Side-chain swaps in a nanobody against a bacterial NUDIX family hydrolase

Target, a bacterial NUDIX family hydrolase: MAQKISVTVDSVVFCKANNQFKVLLIQRKNEPFKDEWALPGGFVNEGENLETAAKRELLEETGVEVKSMQQVQAFGEPGRDPRGHTISIAFLSRIFCEEHLKPSDDAKDAQWFAIEKLHSMKLAFDHDEIINVAQQFL

Starting nanobody, numbered sequentially along the chain: EVQLVESGGGLVQPGGSLTLSCAASGFTFDDFWMAWYRQAPGKKRELVAGVVDPSYIYYMDSVKGRFTISRDNAKNSVYLQMNSLRAEDTAVYYCAAQKIGRDDYLYWGQGTLVTVSS

A model of the two together, with the target as the first chain:
Amino acid sequence: MAQKISVTVDSVVFCKANNQFKVLLIQRKNEPFKDEWALPGGFVNEGENLETAAKRELLEETGVEVKSMQQVQAFGEPGRDPRGHTISIAFLSRIFCEEHLKPSDDAKDAQWFAIEKLHSMKLAFDHDEIINVAQQFL
Amino acid sequence: EVQLVESGGGLVQPGGSLTLSCAASGFTFDDFWMAWYRQAPGKKRELVAGVVDPSYIYYMDSVKGRFTISRDNAKNSVYLQMNSLRAEDTAVYYCAAQKIGRDDYLYWGQGTLVTVSS
């Protein structure tokens, strides 16, 4: 049987104000996990570099444009995406909290959340684990 | 025309069993992830189980070990075997299909009611 494994990217974008870190999340428009908060991200297009995909999805879903992103880690636990075997490559960026957000495309909303609020939130997929790993690089 | 037709819902006592079936047409069945969602009164719809193939199956935590999802690609059908049913399993169950590797092309059935009650 031919193997079907998809590749996605997820962007962990932090800002810092008054010694407090916040992370950028989008509210999902579609199932699975509709209306739950998630990292900006999506599938990598055929022929597309990973960092290019991460910046593209970030811009499309939040309006945030960054020049570069740091690749953090691959997250490939089978079952992390109920739709199929999916490996996500997580990326990190730090920006100013004053950035204007323009949610569009596959996102209902985009907001900054204080990191300490995340433990009381239900995030889509394994995005809580991705954020936990990425914040170690702060 | 895409169609997903559910059957097998009904009234069952706690501890009982039901098998839900969903017959699909109008798309290339093998290219789609097949799933069951449910919605109880006053609750948000939730993903219960999903299947790509026998090596890639998802279950929500509260149904693991009690429910079994399967698909028969020759019959374009997906099934949900529900065992050890509980009152909290009462819901309208929906068959869903979504093209693998995409986050669009999501189709829904009409739903079938499962009531778990003495």

All structures and binding outcomes here are computed predictions, not measurements.

Round 1. Q: Is Y58M with G101I expected to increase the binder's affinity for the target? A: No; a decrease is expected. In the starting binder, Y58 in CDR2 rests against target P82, and G101 in CDR3 grazes target S6 and F43. The variant cannot be placed reliably on the target, and the effects of the two swaps cannot be separated. The starting design remains the reference, the best design so far.

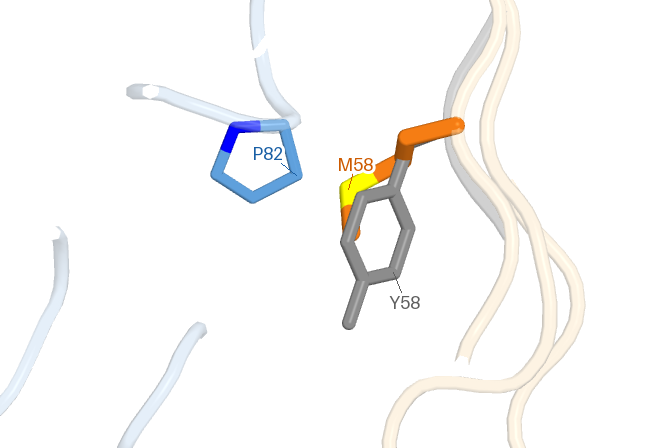
Y58M laid onto the earlier design's pose, with the old side chain gray, the new one orange and target P82 blue. Each close-up shows one of several predicted models, with close polar atoms joined by dashes; only those that persist from model to model count as bonds in the text.

Round 2. Q: What does Y56F do to target engagement? A: Engagement is predicted to be stronger. Binder Y56 in CDR2 lies against target P78, G79, G84 and H85 and hydrogen-bonds to the backbone of G79, D81 and G84. Phenylalanine loses those bonds but stays against P78, G84 and H85. Burying a hydroxyl means stripping water from it, and the bonds here may not repay that cost. Y56F joins the reference.

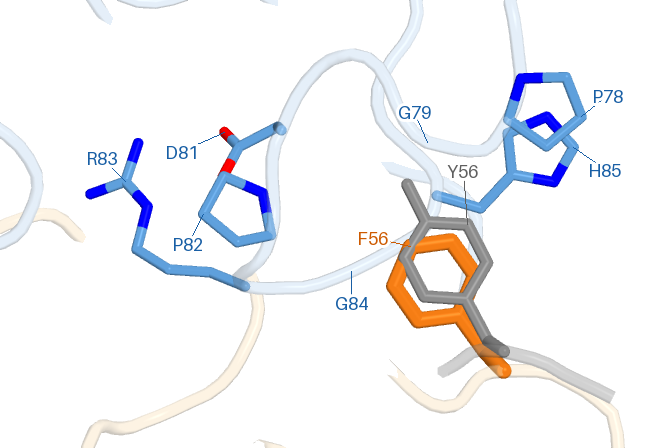
Y56F beside target P78, G79 and D81 through H85.

Round 3. Q: Could you say whether the binder attaches better after W33Y and F56Y? A: No, it is predicted to attach far less well. Binder W33 in CDR1 presses against target P82 and R83 and hydrogen-bonds to the P82 backbone, while binder F56 sits on the same loop. No dependable binding arrangement emerges for the variant. F56Y alone would just restore the starting design, so the size of the drop suggests that W33Y adds harm. Neither swap is kept.

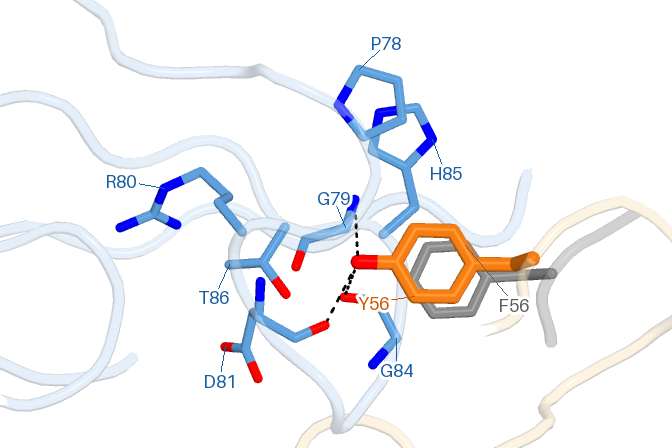
F56Y beside target P78 through D81 and G84 through T86.

Round 4. Q: Verdict on D30Y with S55R? A: Predicted to be beneficial. Binder position 30 in CDR1 keeps its backbone hydrogen bond to target K4, and the tyrosine now also leans on that lysine. In CDR2, S55 has no lasting contact, whereas the longer R55 reaches target M1 and hydrogen-bonds to the backbone of target A2. Binder D53 also gains contact with target M1, and binder F56 with target P82. A better hold on the target's N-terminus may explain the gain, though this round cannot divide the credit. Both swaps enter the reference.

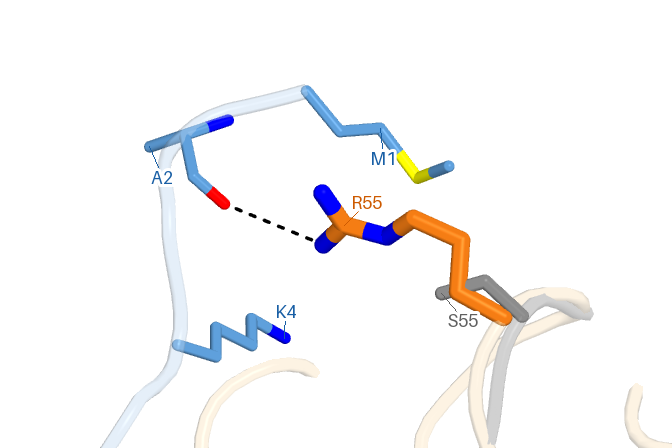
S55R beside target M1, A2 and K4.

Round 5. Q: Is F56Y expected to increase affinity in this new setting? A: No; a decrease is expected. The tyrosine again bonds to the backbone of target G79, D81 and G84, but loses the packing that F56 has against target G79 and P82. Binder D53 also parts from target M1. Extra hydrogen bonds need not make a better interface, and the reference keeps F56.

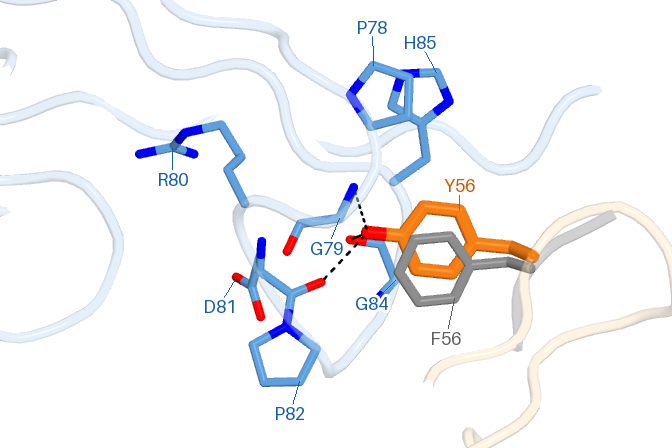
F56Y beside target P78 through P82, G84 and H85.

Round 6. Q: What is the consequence of R102T for target engagement? A: Stronger engagement is predicted. Binder R102 in CDR3 only brushes target F43, and threonine brushes F43 and R83, so the direct contacts explain little. Elsewhere, binder D53 loses its contact with target M1, and binder D103 no longer sits close to the like-charged target D106. Relief of that repulsion may help, as may removing a positive charge near target R83. R102T is carried forward.

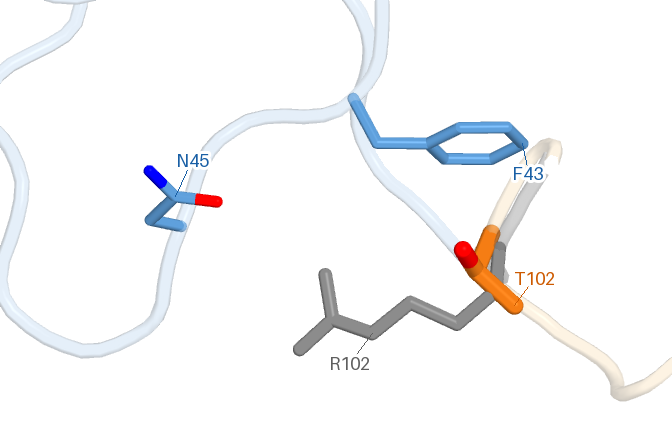
R102T beside target F43 and N45.

Round 7. Q: Does the binder attach better after T102S? A: No, it is predicted to attach about as before. Serine makes the same glancing contacts with target F43 and R83, which suggests that threonine's extra methyl group contributes little. The reference retains T102.

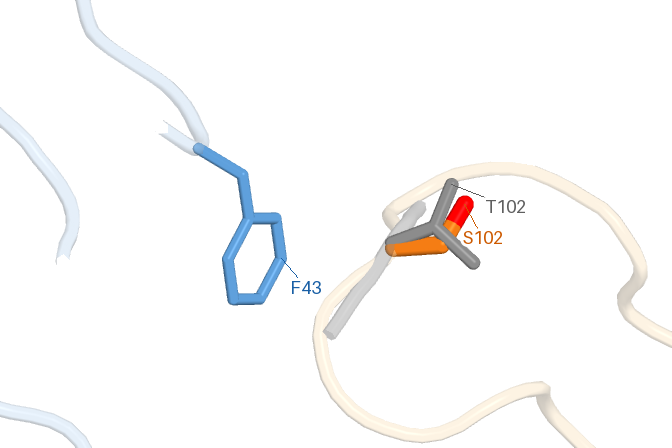
T102S beside target F43.

Round 8. Q: Verdict on G101L? A: Strongly detrimental, by prediction. Binder G101 only skims target S6 and F43, yet with leucine there the binder has no reliable placement. There may be no room for a bulky side chain, or CDR3 may need the backbone freedom of glycine. Either reading also fits round 1, which includes isoleucine here. G101 stays.

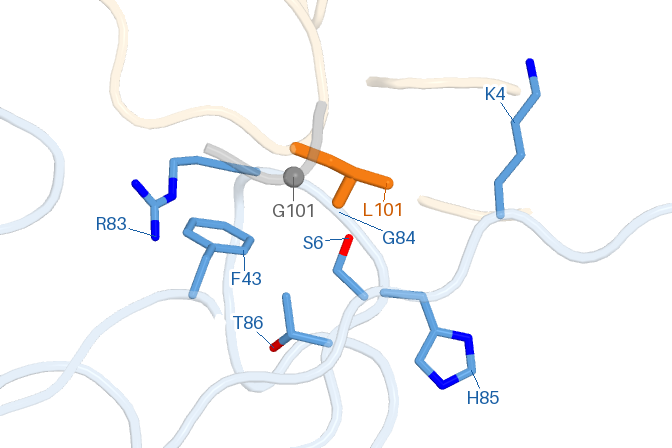
G101L beside target K4, S6, F43 and R83 through T86.

Round 9. Q: Is Y58V expected to raise affinity? A: No; it is expected to lower it. Valine still meets target P82, but binder R55 loses its hydrogen bond to the backbone of target A2. Aromatic rings stack well on proline, and a small branched side chain probably covers it less fully. The reference keeps Y58.

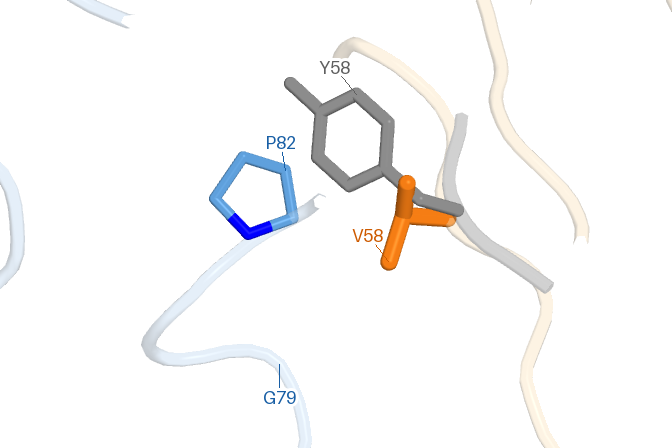
Y58V beside target G79 and P82.

Round 10. Q: How does R55S affect target engagement? A: Weaker engagement is predicted. Serine gives up the contact with target M1 and the bond to the A2 backbone, and binder F56 slips off target P82. Because binder Y30 is still present, this round shows that R55 has a modelled benefit of its own. R55 stays.

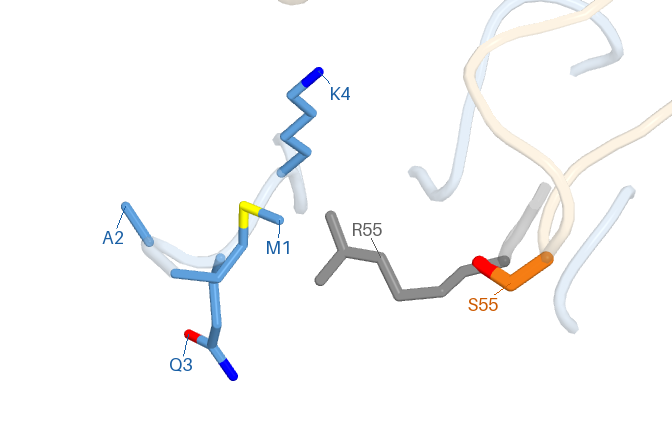
R55S beside target M1 through K4.

Round 11. Q: Could you say whether the binder attaches better after W33Y alone? A: No, it is predicted to attach far less well. Tyrosine preserves both the packing against target P82 and R83 and the bond to the P82 backbone, so the local contacts do not explain the loss. Binder R55, however, lets go of target M1 and A2. Perhaps the larger tryptophan ring seats the binder so that CDR2 can reach them. The reference is unchanged.

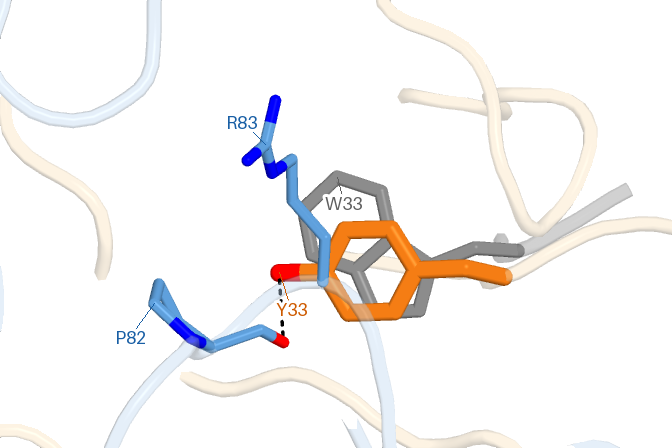
W33Y beside target P82 and R83.

Round 12. Q: Verdict on F56H? A: Predicted to be highly detrimental. In the reference, binder F56 lies along target P82, R83, G84 and H85, whereas the histidine variant yields no trustworthy complex. Histidine is aromatic but smaller and more polar, so a ring alone seems insufficient for this loop. F56 stays.

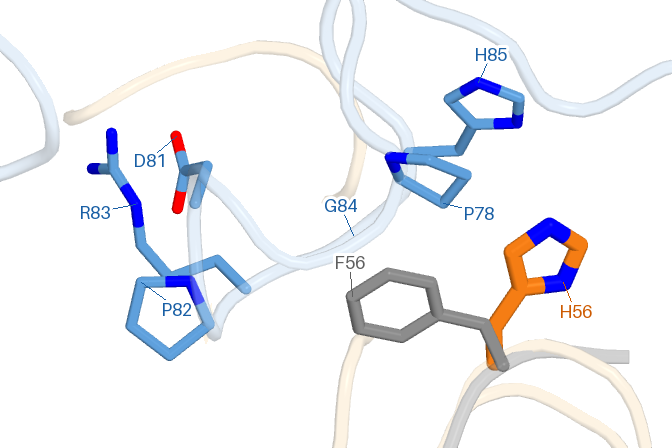
F56H laid onto the earlier design's pose, beside target P78 and D81 through H85.

Round 13. Q: Is Y30D with Q98F expected to increase affinity? A: No; a large decrease is expected. Y30D removes the ring that leans on target K4, while Q98F puts bulk at a CDR3 position in light contact with target R83. The variant's placement is too uncertain to read new contacts from. Lost packing, crowding or both could be responsible, and neither swap is kept.

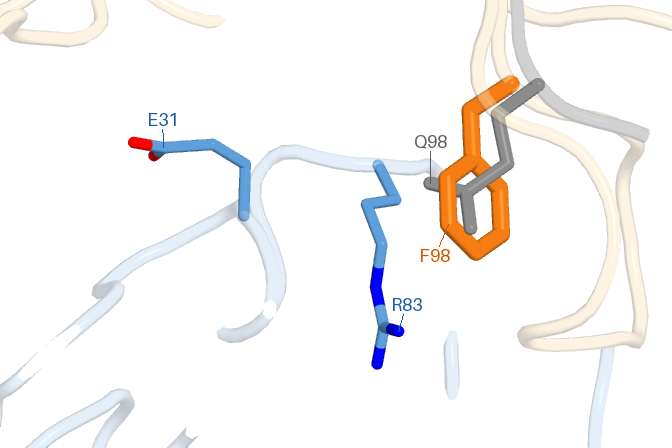
Q98F beside target E31 and R83.

Round 14. Q: What does F56N mean for target engagement? A: Much weaker engagement is predicted. Where phenylalanine covers target P82 through H85, asparagine just grazes G84 and H85, and binder R55 loses its bond to target A2. Together with tyrosine and histidine, this points to a preference for a large nonpolar side chain. The reference keeps F56.

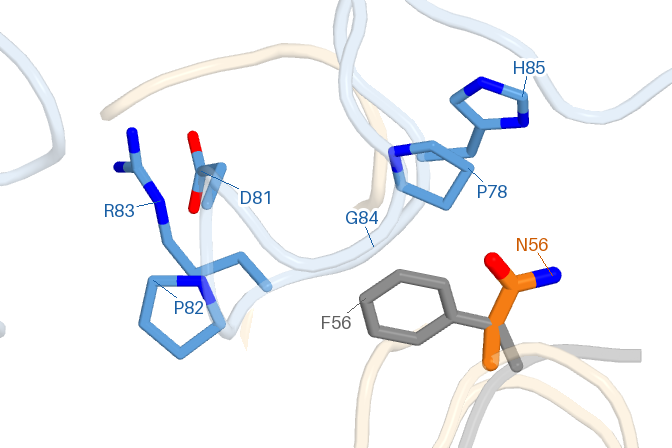
F56N beside target P78 and D81 through H85.

Round 15. Q: Does the binder attach better after R55K? A: No, it is predicted to attach less well. Lysine keeps the positive charge but has no stable hold on target M1 or A2, and binder F56 trades contact with target P82 for P78. Arginine's reach and its flat, hydrogen-bonding guanidinium group probably matter more than charge alone. R55 stays.

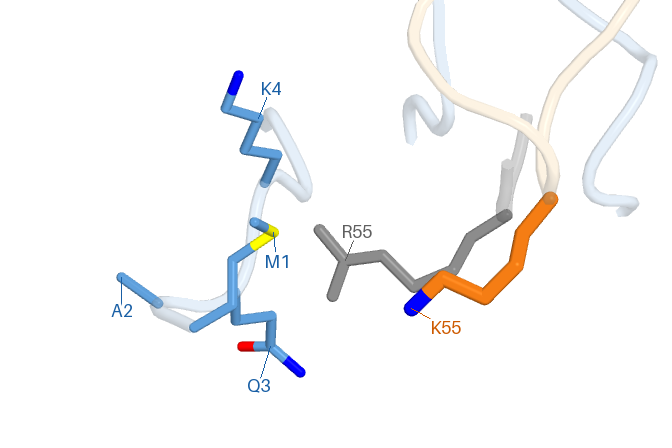
R55K beside target M1 through K4.

The best design overall is the reference from round 6, carrying D30Y, S55R, Y56F and R102T. It is predicted to bind far better than the start, with a confidently modelled interface.

Final nanobody: EVQLVESGGGLVQPGGSLTLSCAASGFTFYDFWMAWYRQAPGKKRELVAGVVDPRFIYYMDSVKGRFTISRDNAKNSVYLQMNSLRAEDTAVYYCAAQKIGTDDYLYWGQGTLVTVSS

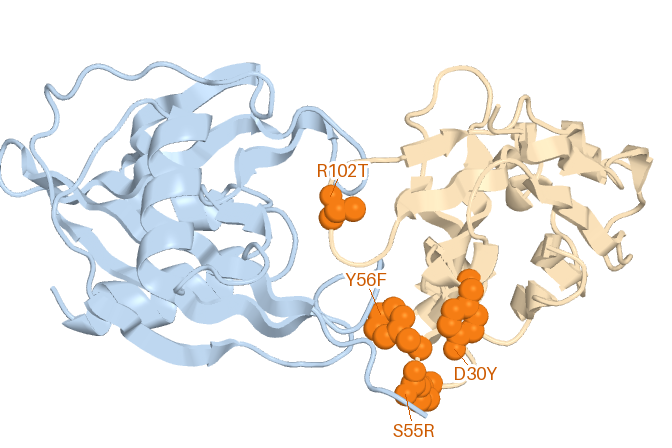
The whole final complex, with the target pale blue, the binder pale orange and the side chains that differ from the start as orange spheres.

The predictions favor a binder that covers the target's P82 to H85 loop with aromatic side chains: tryptophan at 33, phenylalanine at 56 and tyrosine at 58. They also favor arginine at binder position 55 to reach target M1 and A2. Binder Y30 rests on target K4, though its benefit is never tested alone. In CDR3, they favor glycine at 101 and a small polar residue, threonine or serine, at 102.

Several binder positions that are never swapped complete the modelled interface. Framework L47 meets target P82, while framework Y37 and W108 lie against target E31, which forms a salt bridge with binder R45. Binder D103 touches target F43 and pairs with target R83.

The predictions argue against a smaller ring at binder position 33, serine or lysine at 55, valine at 58, bulk at 101 and arginine at 102. At 56, they disfavor every more polar replacement tried, even one that adds hydrogen bonds.